Redesigning a nanobody against the antitoxin HigA

The target is HigA, an HTH-type transcriptional regulator and antitoxin from the Bacteroidota/Chlorobiota group: MEALRYTVIKSKAQYDSYCALLEEILFSDRSAEREDEVELLTLLIGHYDAQQRESISEDPVTLIKALMQGHGLSQNDLAAIVNRSKGYVSEILNRKKALPKDVIRILSAHFKISQEALNRPYGLTMG

The starting nanobody, numbered sequentially rather than by an antibody scheme, is: QVQLVESGGGLVQPGRSLRLSCAASGYSSDIYTMAWYRQAPGKQRELVASILSSGYTFYADSVKGRFTISRDNGKNTVYLQMNSLKPEDTAVYYCNVNFKGYWGQGTQVTVSS

Predicted structure:
């Protein structure tokens, strides 16, 4: 019985080694002969990336702030993305208002994250 | 239906800069990676740079230090900043998603005095 050549990524060290291997394959003379390998590595790496992004925070507001920082977005930029005022966005980010369903869908589509990650329960601050 | 639209090419003198962009649409599956390839006349298409959704990047040795790949995940758009252009960079440049065999029209970059 042959061992699996590639497995689901379970550690940062495995992730780094798969990225290094993908780079090696992509720039090799034989990259066309290894298309299935490139496809599988791309899938495994991409799945890990998506999980790491969602696991940054259980709290939707913390997740949004992290996404804003990672994409270099201001509150004005976020307001434009969700088609709301800056004041409205500020209240969401300060946990004075909950995320409505339409904002969750817009942010999910924009940042390519699950709606579940943005719909997790979290506490609001009292005024 | 997958569509890739490249832009930003042109005729420039050696040592100058260009910025390419590409928008991807029609994808029903996840976009994990975005990349730039190029094809010079009579040569095979070659990988220039790629970027993972995490921001991790790969570059061909011939362009390291001169080209910078970036992406906007919210717009499914990839960019290539090309500095210190050389005649050997002359090619049609194609963007790519997930290293699949789907290609757009490309954008011509010509570096000549």
């Amino acid at each position: 019985m042959e061992a699996l050549r590639y497995t689901v990524i379970k550690s940062k060290a495995q992730y780094d080694s798969y990225c290094a291997l993908l780079e090696e394959i992509l720039f090799s003379d034989r990259s066309a002969e290894r298309e299935d390998e490139v496809e599988l590595l791309t899938l495994l790496i991409g799945h890990y990336d998506a999980q790491q992004r969602e696991s940054i925070s259980e709290d939707p507001v913390t997740l949004i702030k992290a996404l804003m920082q990672g994409h270099g977005l201001s509150q004005n930029d976020l307001a434009a993305i969700v088609n709301r005022s800056k004041g409205y966005v500020s209240e969401i980010l300060n946990r004075k208002k909950a995320l409505p369903k339409d904002v969750i869908r817009i942010l999910s589509a924009h940042f390519k994250i699950s709606q579940e990650a943005l719909n997790r329960p979290y506490g609001l601050t009292m005024g | 239906q997958v569509q890739l639209v490249e832009s930003g090419g042109g005729l420039v003198q050696p040592g100058r800069s260009l910025r390419l962009s590409c928008a991807a649409s029609g994808y029903s599956s996840d976009i994990y990676t975005m990349a730039w390839y190029r094809q010079a006349p009579g040569k095979q298409r070659e990988l220039v740079a790629s970027i993972l959704s995490s921001g991790y990047t790969f570059y061909a040795d011939s362009v390291k230090g001169r080209f910078t790949i970036s992406r906007d995940n919210g717009k499914n758009t990839v960019y290539l900043q090309m500095n210190s252009l050389k005649p050997e960079d002359t090619a049609v440049y194609y963007c790519n998603v997930n290293f699949k065999g789907y290609w757009g029209q490309g954008t011509q970059v010509t570096v000549s005095s």

The site is a helical surface of HigA, with hydrophobic residues such as Leu22, Leu26, Phe27 and Val38 alongside the acidic Glu23, Glu39 and Asp49. The nanobody meets it with all three CDR loops and with framework residues Leu47 and Ala60. Every structure and binding outcome here is computed, and none has been measured. Each variant is made from, and compared with, the best design up to that point, called the working design.

1. Problem: What does F58L do in CDR2? Solution: Predicted binding is reduced. The binder's Phe58 lies across target Cys19, Leu22, Glu23, Leu26 and Phe27, whereas the leucine variant cannot be placed reliably. Leucine is still hydrophobic, so its branched shape may be the difficulty.

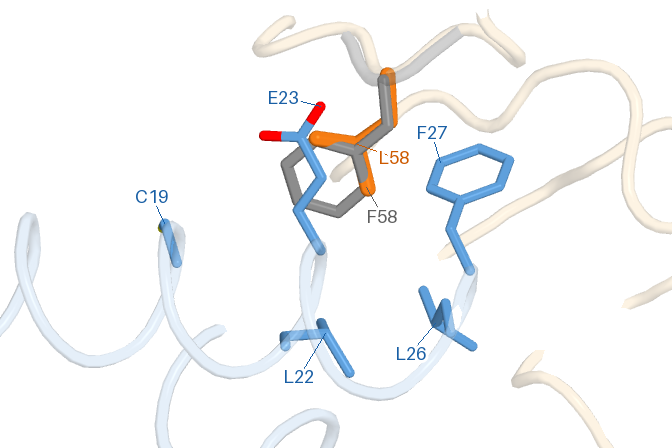
F58L overlaid on the earlier pose near target Cys19, Leu22, Glu23, Leu26 and Phe27, with the old side chain gray, the new one orange and target residues blue. Throughout, dashed lines are the polar contacts of just the one model drawn; the text goes by what most predictions agree on, which may be fewer bonds.

2. Problem: How does N98L+F99N fare in CDR3? Solution: The pair is predicted to be very damaging. The binder's Asn98 only grazes target Thr42, while Phe99 covers target Leu26 and Val38. The variant has no dependable binding position. Losing that hydrophobic cover is a plausible cause, though the two mutations are not separated.

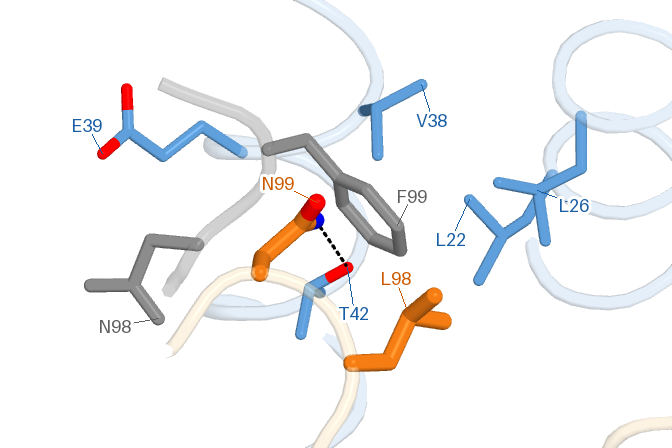
N98L+F99N with target Leu26, Val38 and Thr42.

3. Problem: What follows from L52F+S53E+Y56F in CDR2? Solution: Predicted binding is improved, and this becomes the working design. The binder's Leu52 only brushes the surface, but Phe52 settles against target Leu22, Thr42 and Ile45. Position 53 trades a hydrogen bond to target Asp49 for a salt bridge with target Arg53, and Phe56 keeps the tyrosine's contact with target Cys19. Both closer packing and charge pairing could contribute.

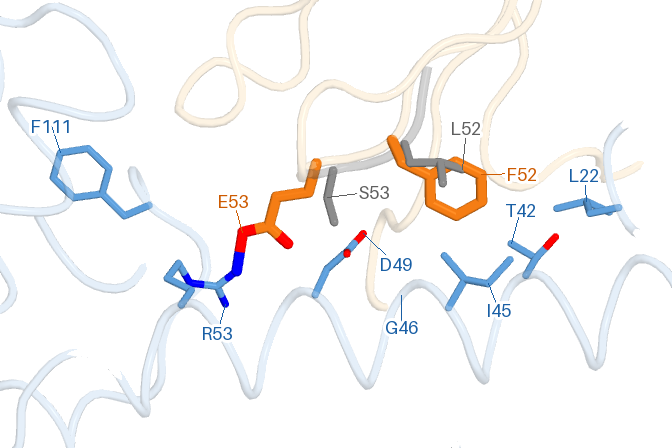
L52F and S53E with target Leu22, Thr42, Ile45, Asp49 and Arg53.

4. Problem: What is the effect of F52Q? Solution: It is predicted to weaken binding sharply. A polar amide replaces the ring resting on target Leu22, Thr42 and Ile45, and the model finds no convincing pose. This largely nonpolar patch probably offers glutamine too little in return for the water it must shed.

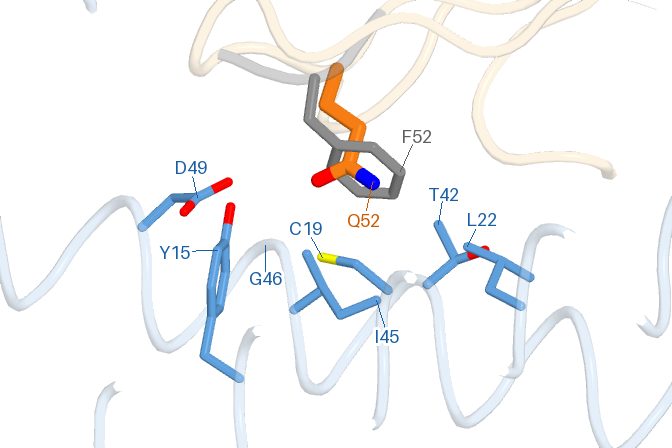
F52Q with target Leu22, Thr42, Ile45 and their neighbors.

5. Problem: What happens with the reversion F52L? Solution: Predicted binding is reduced. The ring's close fit gives way to glancing contacts with target Tyr15, Cys19, Ile45 and Asp49. This isolates one mutation from variant 3 and suggests that the spot rewards a broad aromatic side chain, beyond hydrophobicity alone.

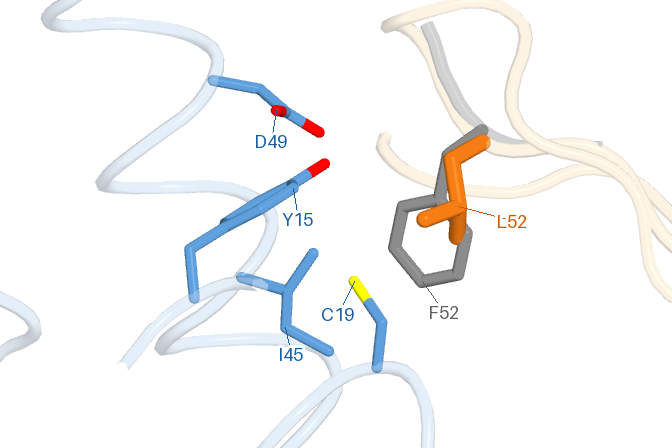
F52L near target Tyr15, Cys19, Ile45 and Asp49, with the earlier binder overlaid on the new pose.

6. Problem: How does Y32V+F56L+F99D, spanning all three loops, compare? Solution: Predicted binding is essentially unchanged, and the working design stays. The binder's Tyr32 rests on target Thr42, Leu43 and Gly46, but valine only skims Thr42. Leu56 still meets target Cys19. Asp99 gives up the hydrophobic contacts and pairs with target Arg30, though close to the like-charged Glu35. The nanobody shifts: its Ser54 hydrogen-bonds to target Asp49 instead of Tyr15, and its Lys64 pairs with target Glu23. These new polar contacts may offset the lost packing.

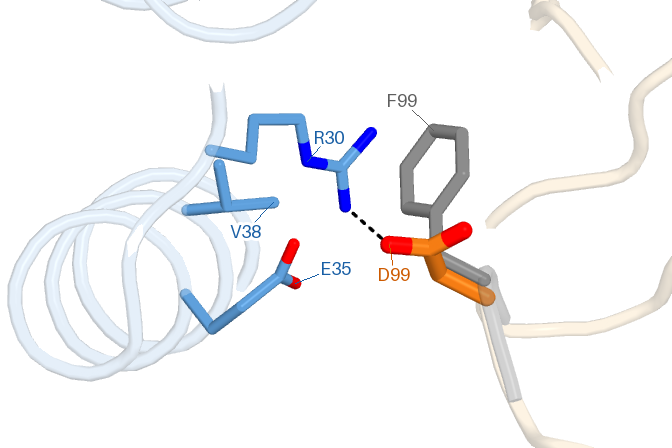
F99D near target Arg30, Glu35 and Val38, with the earlier binder overlaid on the new pose.

7. Problem: What does E53W do? Solution: The mutation is predicted to weaken binding. Tryptophan lies against target Arg53 but cannot form the glutamate's salt bridge. The arginine appears better served by an opposite charge than by a large ring.

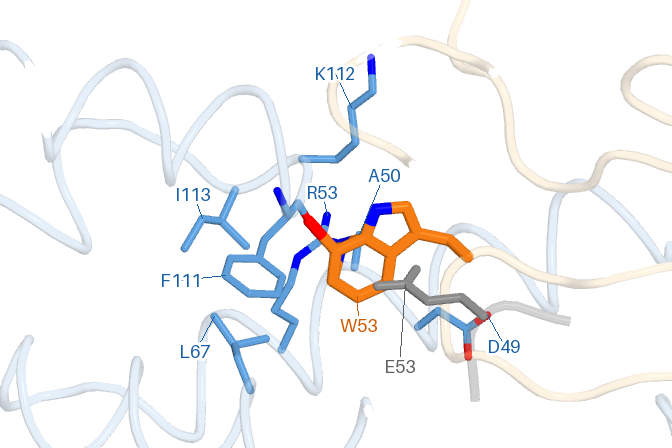
E53W with target Asp49, Ala50 and Arg53.

8. Problem: How does F58M fare? Solution: It is predicted to be advantageous and joins the working design. Methionine retains the ring's contacts with target Leu22, Glu23, Leu26 and Phe27, dropping only Cys19. The gain therefore does not come from touching more residues. A flexible, unbranched chain may fit this surface more comfortably than a ring or the leucine tried earlier.

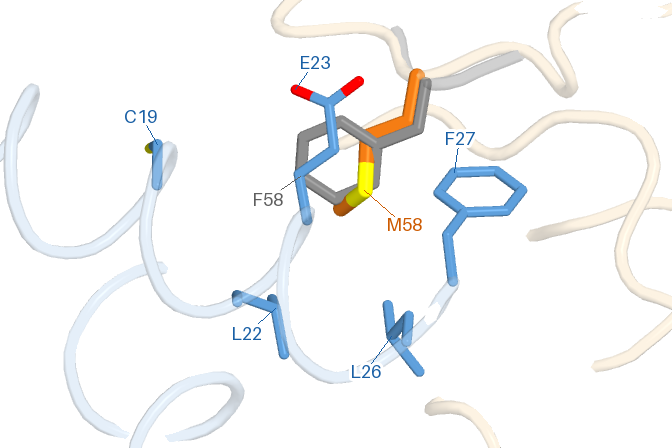
F58M with target Cys19, Leu22, Glu23, Leu26 and Phe27.

9. Problem: What comes of F52I+F56N? Solution: Predicted binding is greatly reduced. The binder loses the rings facing target Leu22, Thr42 and Ile45 and target Cys19, and its placement becomes uncertain. The result fits the other substitutions of Phe52, but a polar residue at 56 may share responsibility.

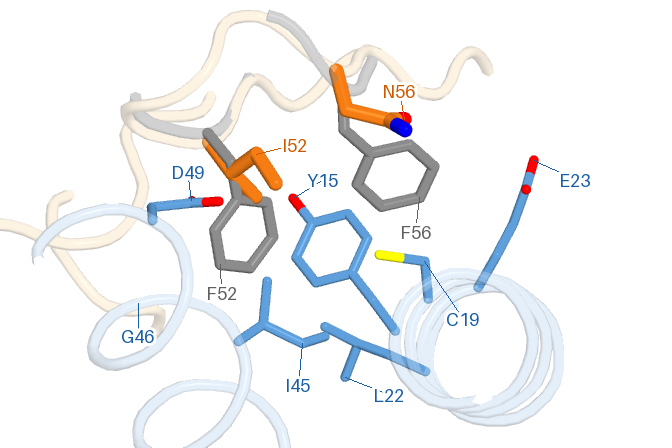
F52I+F56N overlaid on the earlier pose near target Cys19, Leu22 and Ile45.

10. Problem: What is the effect of E53D+S54R? Solution: The pair is predicted to be tolerated, with no clear gain, and is not kept. The binder's Asp53 preserves the salt bridge to target Arg53 and also touches Asp49. The binder's Arg54 exchanges serine's hydrogen bond to target Tyr15 for contact with target Asp49, Gln52 and Ile56. A shorter acid seems adequate at 53, at least beside this arginine.

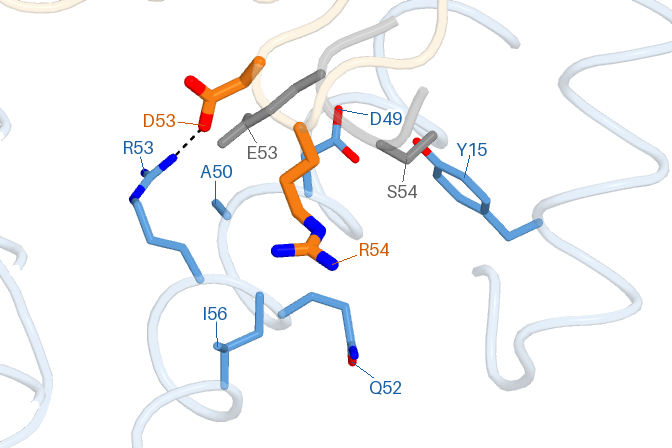
E53D+S54R with target Tyr15, Asp49, Gln52, Arg53 and Ile56.

11. Problem: How does F56L+F99N compare? Solution: It is predicted to weaken binding substantially. The binder's Leu56 maintains contact with target Cys19, while Asn99 keeps target Val38 and hydrogen-bonds to Thr42 but leaves Leu26. The binder's Thr33 replaces Tyr32 against target Thr42, Met58 loses target Leu26, and Lys100 loses its salt bridge to target Glu39. Since variant 6 accommodates F56L, suspicion falls on Asn99, which lacks both the ring and aspartate's charge.

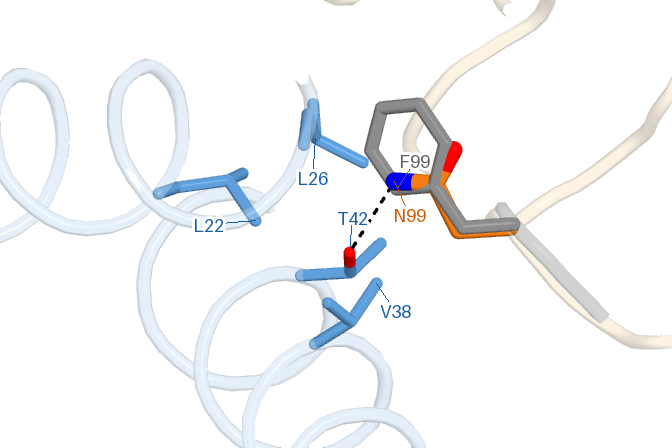
F99N near target Leu22, Leu26, Val38 and Thr42, with the earlier binder overlaid on the new pose.

12. Problem: What does S54G+G101D do? Solution: Predicted binding is improved, and both mutations enter the working design. The binder's Ser54 hydrogen-bonds to target Tyr15, whereas Gly54 uses its backbone to bond with target Asp49. Glycine's flexibility may let the loop approach that acid. Position 101 in CDR3 has no lasting target contact before or after, although an indirect contribution remains possible.

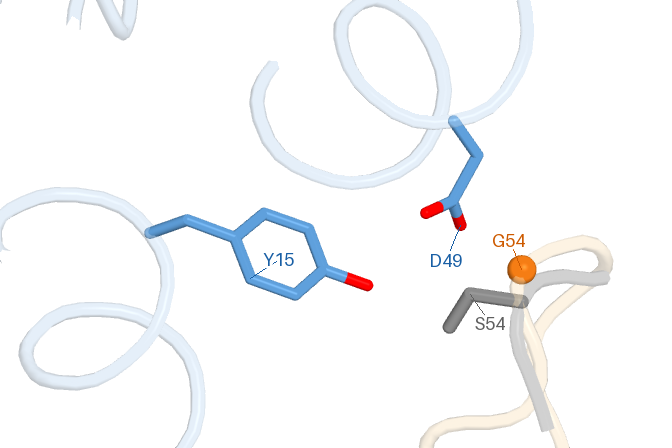
S54G with target Tyr15 and Asp49.

13. Problem: What happens with M58A? Solution: Predicted binding is about the same, so methionine stays. Alanine keeps contact with target Glu23 but no longer reaches Leu22, Leu26 or Phe27. The contacts do not explain why this costs so little, but bulk at 58 appears optional.

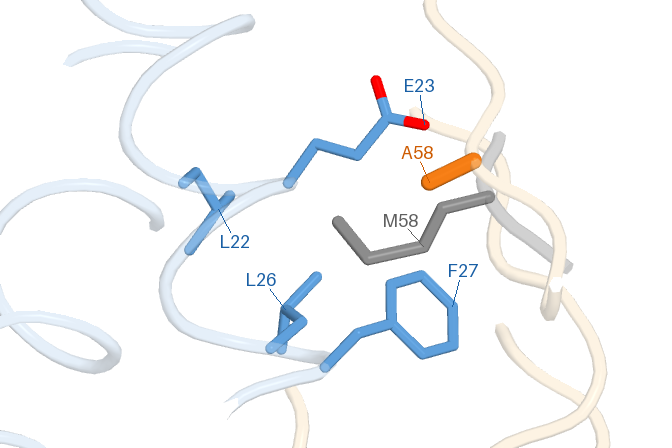
M58A with target Leu22, Glu23, Leu26 and Phe27.

14. Problem: How does F56Y+Y59R fare in CDR2? Solution: These mutations are predicted to be tolerated without real benefit, and neither is adopted. The binder's Tyr56 stays against target Cys19 and adds a hydrogen bond to Glu23. Arg59, like the tyrosine it replaces, only grazes target Glu23 and Phe27. The new bond may do little more than replace bonds to water.

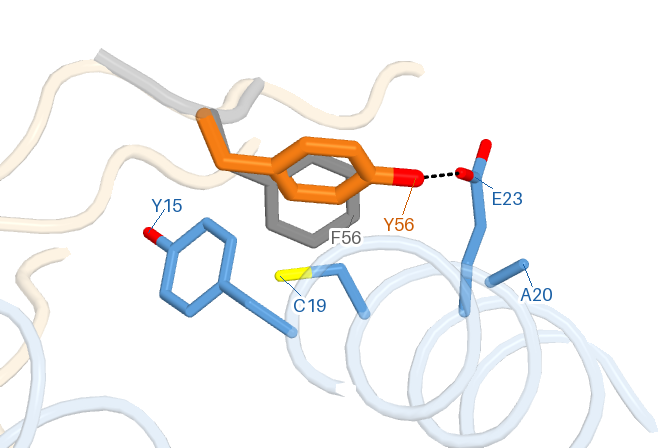
F56Y near target Cys19 and Glu23, with the earlier binder overlaid on the new pose.

15. Problem: What follows from the double reversion F52L+G54S? Solution: It is predicted to be highly damaging. The binder's Leu52 makes only loose contacts where the ring sat snugly, and Ser54 bonds to target Tyr15 in place of the backbone bond to Asp49. The pose shifts, bringing the binder's Glu53 near the like-charged target Asp49 and taking Met58 off target Leu26. The loss exceeds that of F52L in variant 5, hinting that Gly54 matters too, though the backgrounds differ.

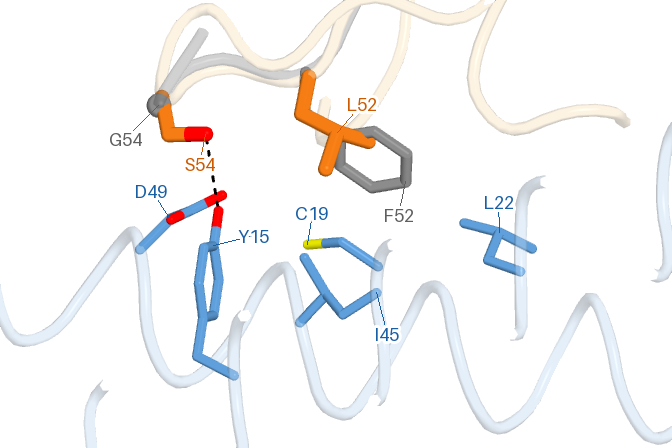
F52L+G54S near target Tyr15, Leu22, Ile45 and Asp49, with the earlier binder overlaid on the new pose.

16. Problem: What is the effect of M58G? Solution: Predicted binding is reduced. Methionine's broad contact shrinks to a faint touch on target Glu23 and Phe27. Given that alanine is tolerated, glycine may remove the last useful packing or leave the backbone too mobile.

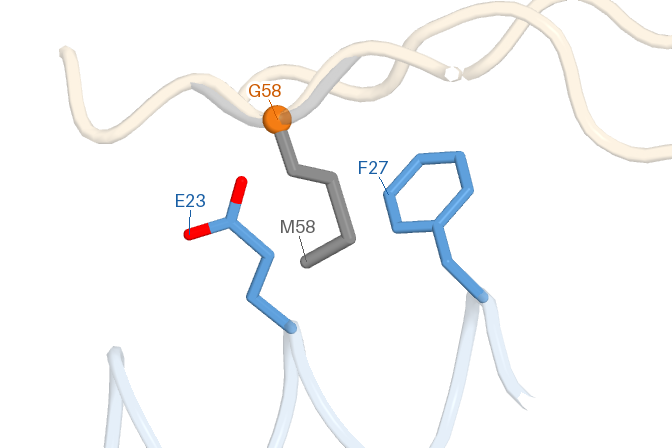
M58G near target Glu23 and Phe27, with the earlier binder overlaid on the new pose.

17. Problem: How does Y32Q+N98E+F99S compare? Solution: The combination is predicted to weaken binding severely. The binder's Gln32 keeps target Gly46 but loses Thr42 and Leu43, and neither Glu98 nor Ser99 holds a stable contact. The binder's Lys100 parts from target Glu39, while Lys64 gains a salt bridge to target Glu23. That gain apparently cannot repay the combined losses, which include two aromatic rings.

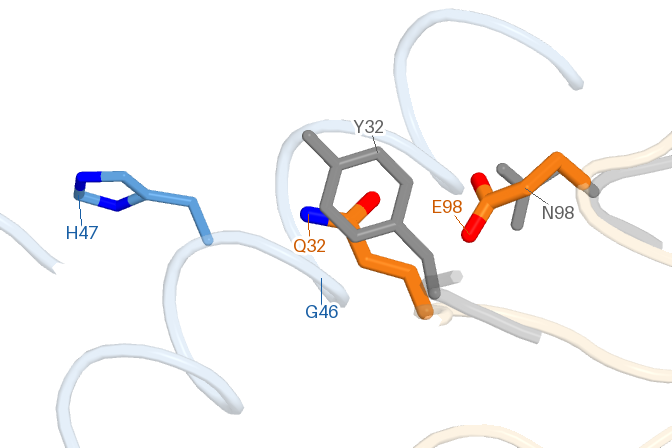
Y32Q and N98E near target Gly46 and His47, with the earlier binder overlaid on the new pose.

18. Problem: What does F56R+F99I+K100L do? Solution: Predicted binding is much reduced. The binder's Arg56 keeps target Cys19 and adds a salt bridge to Asp16, and Ile99 retains target Leu26 and Val38 while adding Thr42. However, Leu100 merely rests against target Glu35, abandoning lysine's salt bridge to Glu39, and Met58 loses target Leu26. The missing charge pair may matter, but no single mutation can be blamed.

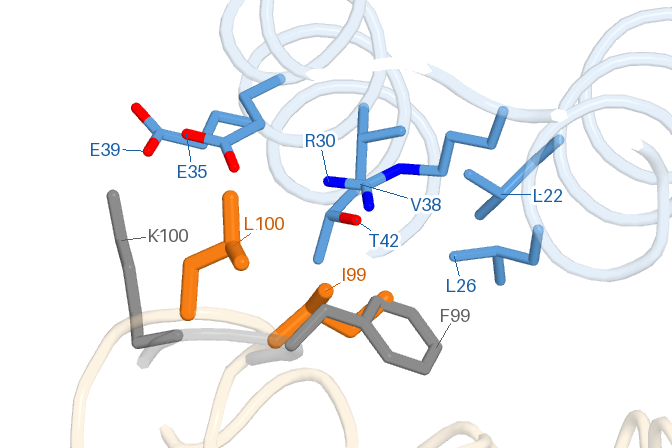
F99I and K100L with target Leu26, Glu35, Val38, Glu39 and Thr42.

The best design overall is variant 12, carrying L52F+S53E+S54G+Y56F+F58M+G101D. Its predicted binding is greatly improved over the start, and its interface is modelled with confidence.

Its sequence is: QVQLVESGGGLVQPGRSLRLSCAASGYSSDIYTMAWYRQAPGKQRELVASIFEGGFTMYADSVKGRFTISRDNGKNTVYLQMNSLKPEDTAVYYCNVNFKDYWGQGTQVTVSS

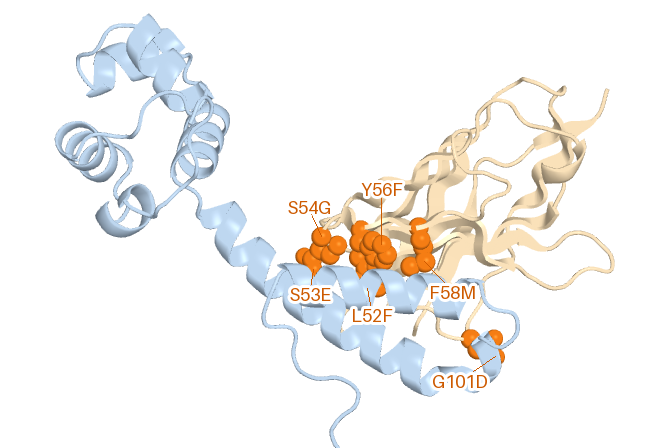
The final complex, with the target pale blue, the binder pale orange and side chains that differ from the start as orange spheres.

The predictions favor a binder that covers HigA's hydrophobic surface and pairs with the charges around it. The clearest preferences lie in CDR2: phenylalanine at 52 against target Leu22, Thr42 and Ile45, and an acid at 53 facing target Arg53. Glycine at 54 offers a backbone bond to target Asp49, although its benefit is seen only together with G101D. Position 56 accepts phenylalanine or tyrosine against target Cys19. Position 58 does well with methionine or alanine, and less well with phenylalanine, leucine or glycine.

Outside CDR2, the predictions favor keeping the binder's Tyr32 on target Thr42, Leu43 and Gly46, Phe99 on target Leu26 and Val38, and Lys100 paired with target Glu39, though none is tested alone. Framework Leu47 and Ala60, never varied, complete the cover over target Phe27. The changes to avoid are replacing Phe52 with an aliphatic or polar residue, swapping the acid at 53 for a bulky ring, and combinations that put a small neutral polar residue at 99. An extra hydrogen bond or salt bridge does not by itself ensure better predicted binding.